Mutating a nanobody against a GIY-YIG domain protein

The target was a GIY-YIG domain-containing protein from the Parcubacteria group, and the sequence used may represent just one domain of it.

Target sequence: MQLAWQKCLGDVWGPLLTVDLSHSHFNGMEGVYIIWQGNGPVIRVGQGIIRDRLSAHRRDTDITAYQNLYVTWAPVSAACRNGVERYLANILKPRVGDAFPNVNPIQAFLPWPWQMI

Starting nanobody: QVQLVESGGGSVQAGGSLRLSCAASGNTDRILIMGWFRQGPGKEREGVASIFTAIGSTYYTDSVKGRFTISQDNAKNTIYLQMNSLKPEDTAMYFCAGTENFFASPSKSSFYEYWGRGTQVTVSS

Computed backbone of the complex, before any changes:
């Protein structure tokens, strides 16, 4: 599944703590997201209403204990979000979160040339 | 508490082949990328090949494309480097490396946290 992974202005990854969640871009946006530490591991993956999920993670001390956090997100249909989240959790091994959906994973392309069938 | 142990180095004539192995042990479940680096006499350490272990995607530096193949056996926590059509310029100490870093450049040694002690490969003309 090809995903439209989002970057900020200037073709850069958005900092989790400062990306403008009030921007109209997030109105009605649902999908999946990846949060990672710059030059470090994946911290969290998830799915849902992107504005709400990212706002909550900004307040989650298990996540904000890591420095230099970045985020990307992609719109995904409601029918596919759980499967894509399962796939991302399986391959990216996030440090935070342990209650991912018990569903068949739906393969998706990652936000860089590292991709797989 | 990750340990990487290389094997399979040695001496071979130009045009020959060698297969390197790297066995990983310890807390390996969070490693995303493993790879091979080499350092030749008077040269800087360079990335050779790497693999995103969960999905099998690979990277090769240009000078080894078509000659070297990285592979894995996840049941043994082991990666391999099959080196064919060897040239004298392939002479180097070969290091296994691993990282948990999500956006690690596969060729940049600074992104790799875990390193083996290396195995020597010598290619004579």
């Amino acid at each position: 599944m090809q995903l439209a992974w989002q970057k900020c202005l200037g073709d850069v990854w958005g900092p989790l703590l400062t990306v403008d969640l009030s921007h109209s871009h997030f109105n009605g946006m649902e999908g999946v997201y990846i949060i990672w530490q710059g030059n470090g591991p994946v911290i969290r993956v998830g799915q849902g209403i992107i504005r709400d999920r990212l706002s909550a993670h900004r307040r989650d001390t298990d996540i904000t204990a890591y420095q230099n956090l970045y985020v990307t997100w992609a719109p995904v249909s409601a029918a596919c979000r759980n499967g894509v989240e399962r796939y991302l959790a399986n391959i990216l091994k996030p440090r935070v979160g342990d209650a991912f959906p018990n569903v068949n994973p739906i393969q998706a392309f990652l936000p860089w040339p590292w991709q797989m069938i | 508490q990750v340990q990487l142990v290389e094997s399979g180095g040695g001496s071979v004539q130009a045009g020959g082949s060698l297969r390197l192995s790297c066995a990983a042990s310890g807390n390996t479940d969070r490693i995303l990328i493993m790879g091979w680096f080499r350092q030749g006499p008077g040269k800087e350490r360079e990335g050779v090949a790497s693999i995103f272990t969960a999905i099998g995607s690979t990277y090769y530096t240009d000078s080894v494309k078509g000659r070297f193949t990285i592979s894995q056996d996840n049941a043994k926590n082991t990666i391999y480097l099959q080196m064919n059509s060897l040239k004298p310029e392939d002479t180097a100490m070969y290091f296994c490396a691993g990282t948990e870093n999500f956006f690690a450049s596969p060729s940049k040694s600074s992104f790799y946290e875990y390193w083996g002690r290396g195995t020597q490969v010598t290619v004579s003309s």

The site combined strand residues Trp13, Ile34 and Trp36, a loop from Asn39 to Val42, and the end of a helix bearing Ile91 and Leu92. The basic residues Lys93 and Arg95 followed that helix, and a C-terminal loop from Leu110 to Ile117 completed the surface. All structures here were predicted, and every judgement of binding was computed from their interfaces, not measured.

1. Phe102 to Tyr, in the nanobody's CDR3, was predicted to impair binding. The phenylalanine had nestled among target residues Ile34, Trp36, Val42, Leu92, Pro111 and Trp112, with a main-chain hydrogen bond to Gly40. The tyrosine variant could not be placed reliably, so its contacts are unknown. Such a greasy pocket probably offered neither room nor a partner for the added hydroxyl. The starting design remained the current lead.

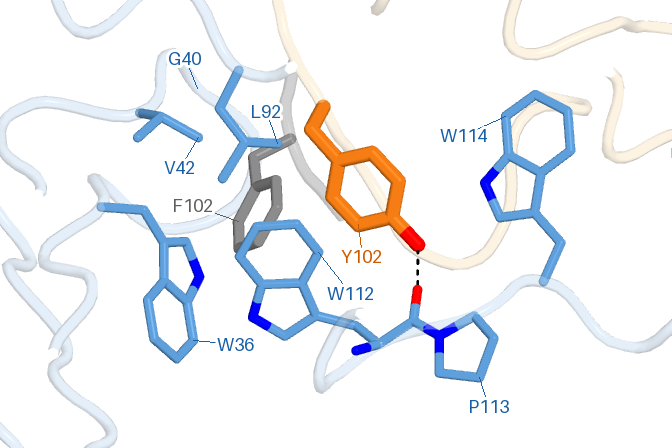
Phe102 to Tyr, with the old side chain in gray, the new one in orange, and target residues including Trp36, Val42, Leu92 and Trp112 in blue. In every panel, a dashed line is a polar contact in that particular model; the discussion ignores those that don't recur across predictions.

2. Ile33 to Ser, in CDR1, scored below the current lead and was dropped. Isoleucine had rested against the target's Trp114, whereas the serine design gave no dependable binding geometry. A small polar side chain is a poor cover for an indole ring, so lost hydrophobic contact is a reasonable explanation.

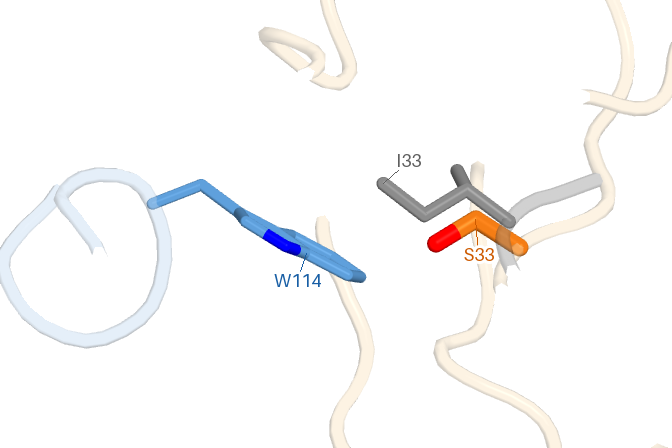
Ile33 to Ser, shown with the target's Trp114.

3. With Arg30 to Tyr, in CDR1, the modelled interaction got stronger. The arginine had lain against the target's Arg95, putting positive charges close together. Tyrosine kept that contact and also reached the target's Lys93. It likely relieved the repulsion while offering a flat, neutral face to the long basic side chains. This design became the current lead.

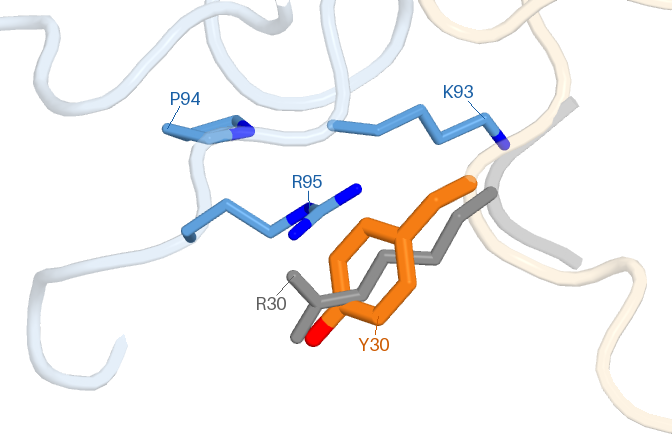
Arg30 to Tyr beside target residues Lys93, Pro94 and Arg95.

4. Phe103 to Leu, in CDR3, was predicted to improve binding. Phenylalanine had touched the target's Trp13, Trp36, Pro111 and Trp112, of which leucine kept Trp13 and Trp36 in this model. The binder's Glu100 gained contact with target Pro41, while its Asn101 and Phe102 lost their hydrogen bonds to the target backbone. These contacts do not readily explain the gain, though leucine may have fitted more comfortably between the tryptophans. It joined Tyr30 in the current lead.

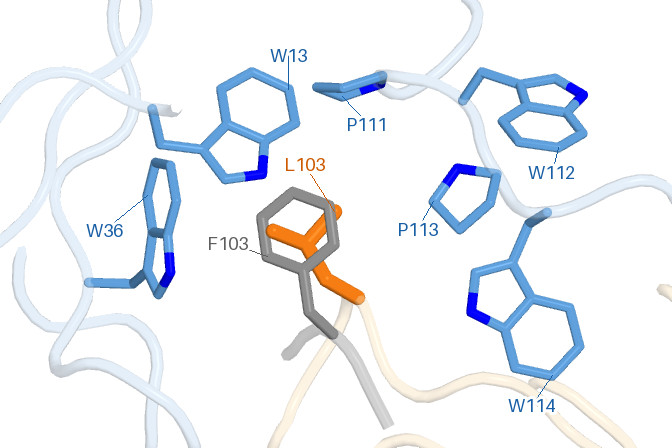
Phe103 to Leu among target residues Trp13, Trp36, Pro111 and Trp112.

5. Phe102 to His together with Pro106 to Arg, both in CDR3, scored far below the current lead. Phe102 had filled the hydrophobic pocket and Pro106 had leaned on the target's Trp114; after the mutations, no trustworthy arrangement of the complex emerged. Both changes put polar groups where nonpolar ones had met the target, so either or both could have been responsible. Neither was kept.

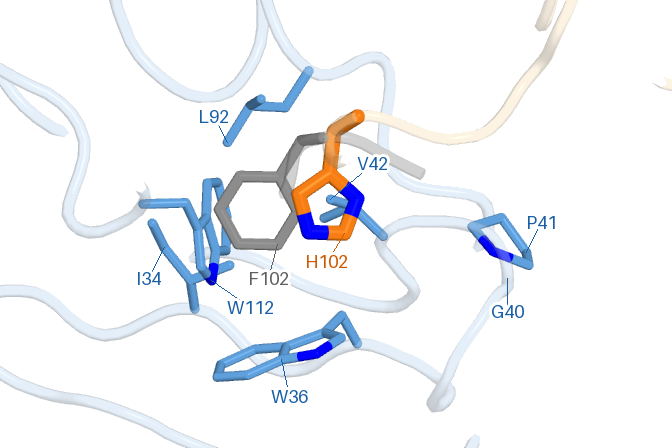
Phe102 to His, with target residues including Ile34, Trp36, Val42 and Leu92.

6. Asn101 to Gln and Ser105 to Asp, both in CDR3, were jointly predicted to boost binding. Glutamine touched the target's Asn39 just as asparagine had. Serine had made no lasting contact, but aspartate lay against the target's Trp114 and hydrogen-bonded to it, plausibly through the indole NH. The binder's Ile33 and Phe52 left Trp114 and picked up Trp112 and Met116 respectively, and Phe102 recovered its backbone bond to target Gly40. The aspartate is an attractive explanation, but neither mutation was tested alone. Both entered the current lead.

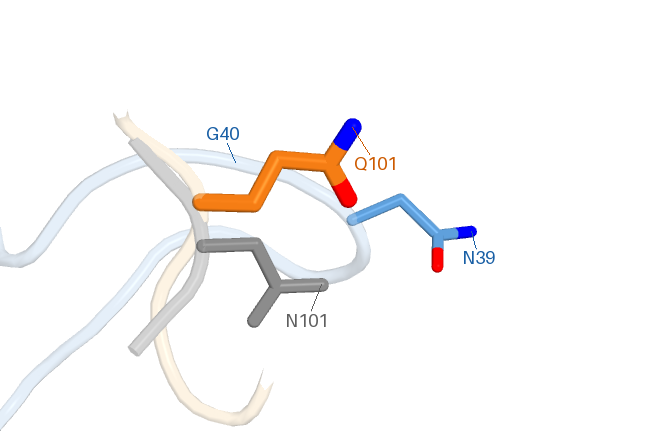
Asn101 to Gln next to the target's Asn39 and Gly40.

7. Tyr30 to His in CDR1, with Tyr59 to Arg in CDR2, was predicted to be tolerated, scoring about level with the current lead. Histidine stayed against the target's Arg95 and traded packing on Lys93 for a hydrogen bond to its backbone. Tyr59 had only grazed target Met116, whereas arginine contacted Trp114 and bonded to its main chain. Elsewhere some contacts formed, but the binder's Asp105 lost its bond to Trp114 and Phe52 left target Leu110. Gains and losses may have cancelled, and the current lead stood.

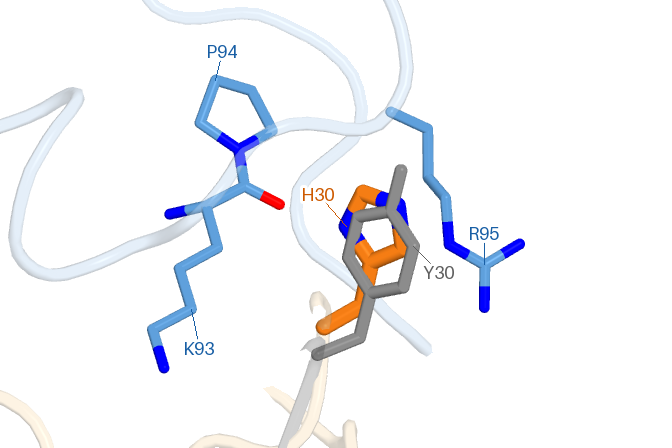
Tyr30 to His alongside target residues Lys93, Pro94 and Arg95.

8. Asp29 to Lys, in CDR1, made the modelled interaction weaker and was not retained. Either side chain only brushed the target's Lys93, and a new contact between binder Gln101 and target Gly40 does not account for the decline. Longer-range electrostatics might, since the mutation turned a negative charge positive near a basic patch of the target.

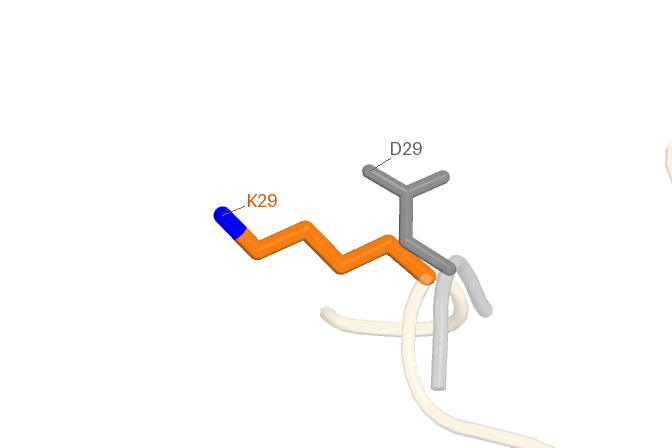
Asp29 to Lys, with no target residue near enough to be drawn.

9. Ala104 to Val, in CDR3, was predicted to diminish binding. The alanine backbone had hydrogen-bonded to the target's Trp112, while valine made only glancing contact with Trp112 and Trp114. The neighbouring binder residue Asp105 also lost its bond to Trp114. The bulkier, beta-branched side chain probably kept this stretch of the loop from settling closely, and alanine stayed.

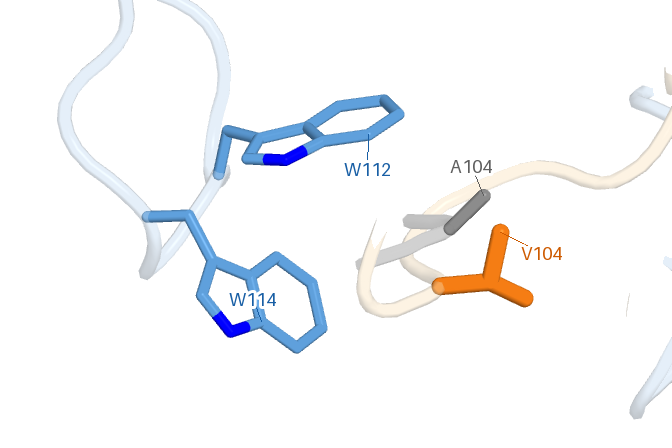
Ala104 to Val, with the target's Trp112 and Trp114.

10. Ser57 to Leu in CDR2, combined with Leu103 to Lys in CDR3, was predicted to be severely damaging. In the current lead, Ser57 touched the target's Met116, and Leu103 now met Pro111 and Trp112 as well as Trp13 and Trp36. The variant had no convincing docked position. Burying a charge among those rings seems the likelier cost, although added bulk at position 57 could have contributed. Both mutations were discarded.

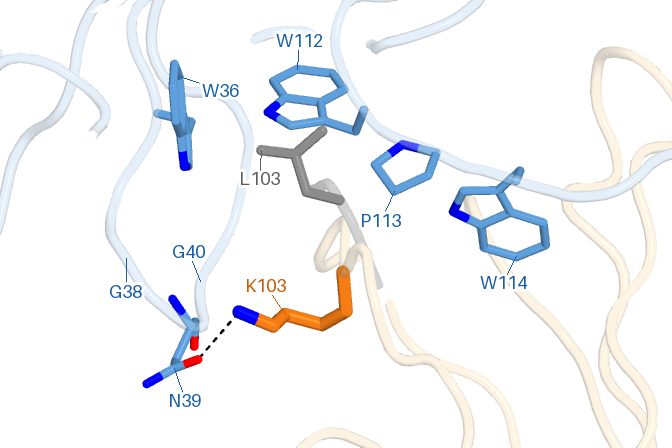
Leu103 to Lys, with target residues including Trp36, Asn39, Trp112 and Trp114.

11. Leu103 to His, on its own, scored far below the current lead. Leucine's contacts with the target's tryptophan cluster gave way to a complex too uncertain to interpret. A ring as such was unlikely to be the trouble, because phenylalanine had been accommodated here. The polarity of the imidazole is a better suspect, and leucine was retained.

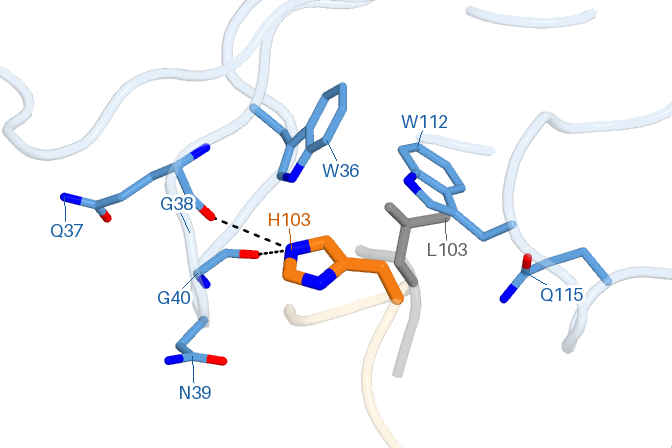
Leu103 to His, shown with the target's Trp36, Gln37 to Gly40, Trp112 and Gln115.

12. With Leu103 to Ile, the modelled interaction got much weaker. Isoleucine held on to the target's Trp36 and Trp112 but no longer reached Trp13 or Pro111. The binder's Ala104 lost its backbone bond to Trp112, and its Ile33 and Phe52 shifted back onto Trp114. Since the isomers match in size and are similarly hydrophobic, shape was presumably decisive: branching next to the backbone may have unsettled the loop. The current lead was unchanged.

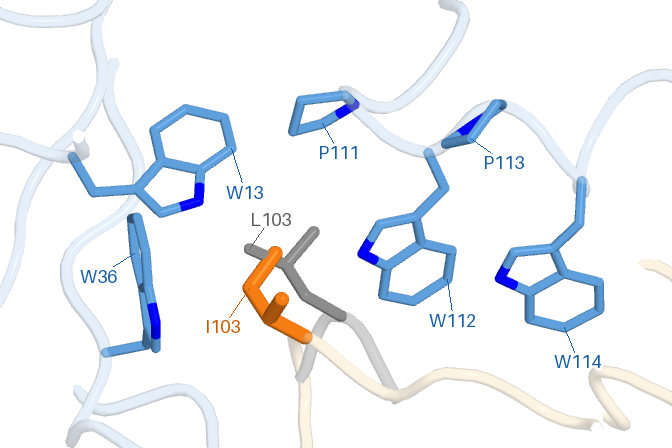
Leu103 to Ile amid the target's Trp13, Trp36, Pro111 and Trp112.

13. Ile33 to Gly in CDR1, plus Leu103 to Val in CDR3, was predicted to impair binding greatly. Both original side chains had touched the target's Trp112, with leucine also covering the rest of its cluster, and the variant's placement was unresolved. Stripping nonpolar surface from both positions probably did the harm, in keeping with the earlier single mutations, but their shares cannot be separated. Neither was carried forward.

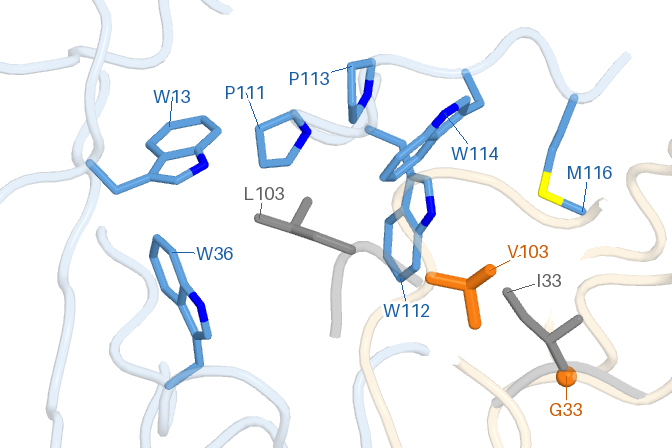
Leu103 to Val and Ile33 to Gly, laid onto the earlier design's pose, with target residues including Trp13, Trp36, Trp112 and Trp114.

14. Asp29 to Pro with Tyr30 to His, both in CDR1, scored far below the current lead and was set aside. Aspartate had skimmed the target's Lys93 and tyrosine had lain on Lys93 and Arg95, but neither replacement held a steady contact. The binder's Asp105 also came away from target Trp114. His30 had been tolerated alongside Arg59, which suggests that proline distorted the loop, although proline was never tested alone.

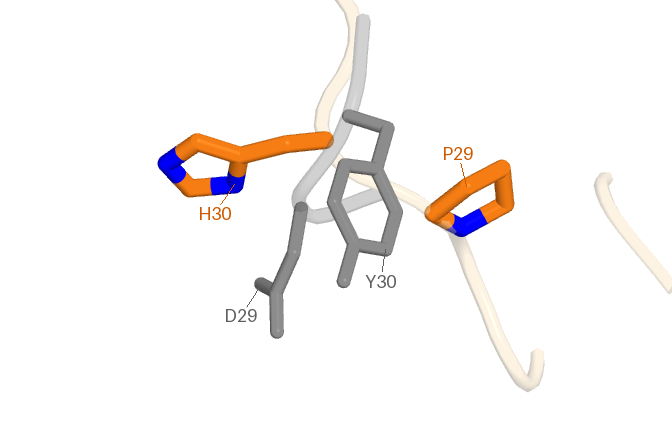
Tyr30 to His and Asp29 to Pro, with the old binder laid onto the new pose and no target residue close enough to be drawn.

15. Leu32 to Ile, in CDR1, was predicted to diminish binding sharply. Leucine had sat against the target's Leu92 and Lys93, whereas isoleucine made only marginal contact with these and Ile91. The binder's Ile33 lost its contact with target Trp112, and Ala104 lost its hydrogen bond to the same residue. Moving the branch point apparently spoiled the fit at the end of the helix and loosened neighbouring contacts, so leucine stayed.

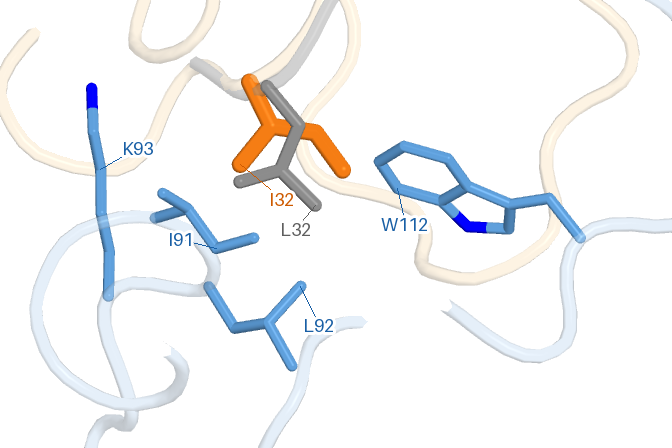
Leu32 to Ile, with target residues Ile91, Leu92, Lys93 and Trp112.

The best design overall was design 6, which carried Arg30 to Tyr, Asn101 to Gln, Phe103 to Leu and Ser105 to Asp. It scored far above the starting nanobody, and its interface was predicted with confidence.

Final sequence: QVQLVESGGGSVQAGGSLRLSCAASGNTDYILIMGWFRQGPGKEREGVASIFTAIGSTYYTDSVKGRFTISQDNAKNTIYLQMNSLKPEDTAMYFCAGTEQFLADPSKSSFYEYWGRGTQVTVSS

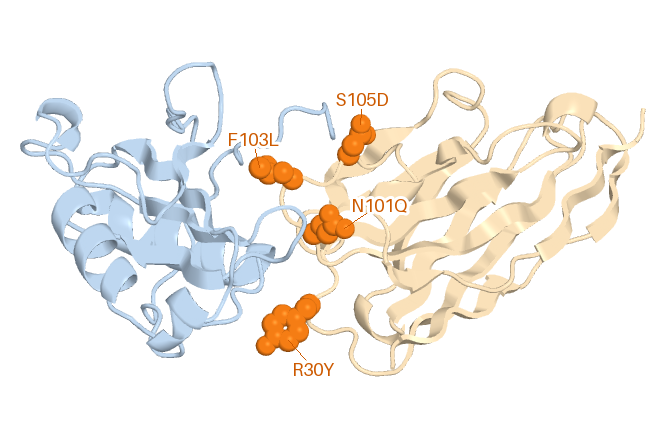
The whole final complex, with the target in pale blue, the binder in pale orange and the side chains that differ from the start as orange spheres.

The predictions favored a binder built around a hydrophobic CDR3 core: Phe102 in the pocket lined by the target's Ile34, Trp36, Val42 and Leu92, and Leu103 against Trp13, Trp36, Pro111 and Trp112. Next to these they preferred a small Ala104, its backbone bonded to target Trp112, and the pairing of Gln101 with Asp105, the latter bonded to target Trp114. In CDR1 they favored Leu32 at the end of the target helix, a nonpolar Ile33 on Trp112, and a neutral aromatic at position 30 facing Lys93 and Arg95. CDR2 added Phe52 against the target's C-terminal loop, Ala54 and Ile55 against Ile91, and a backbone bond from Thr58 to Ile117, though these positions were never varied.

The predictions argued against positive charge at binder positions 29 and 30, more polar side chains at 33, 102 and 103, and probably proline at 29. They also disfavored beta-branched replacements at 32, 103 and 104, where hydrophobicity alone appeared insufficient without a matching shape.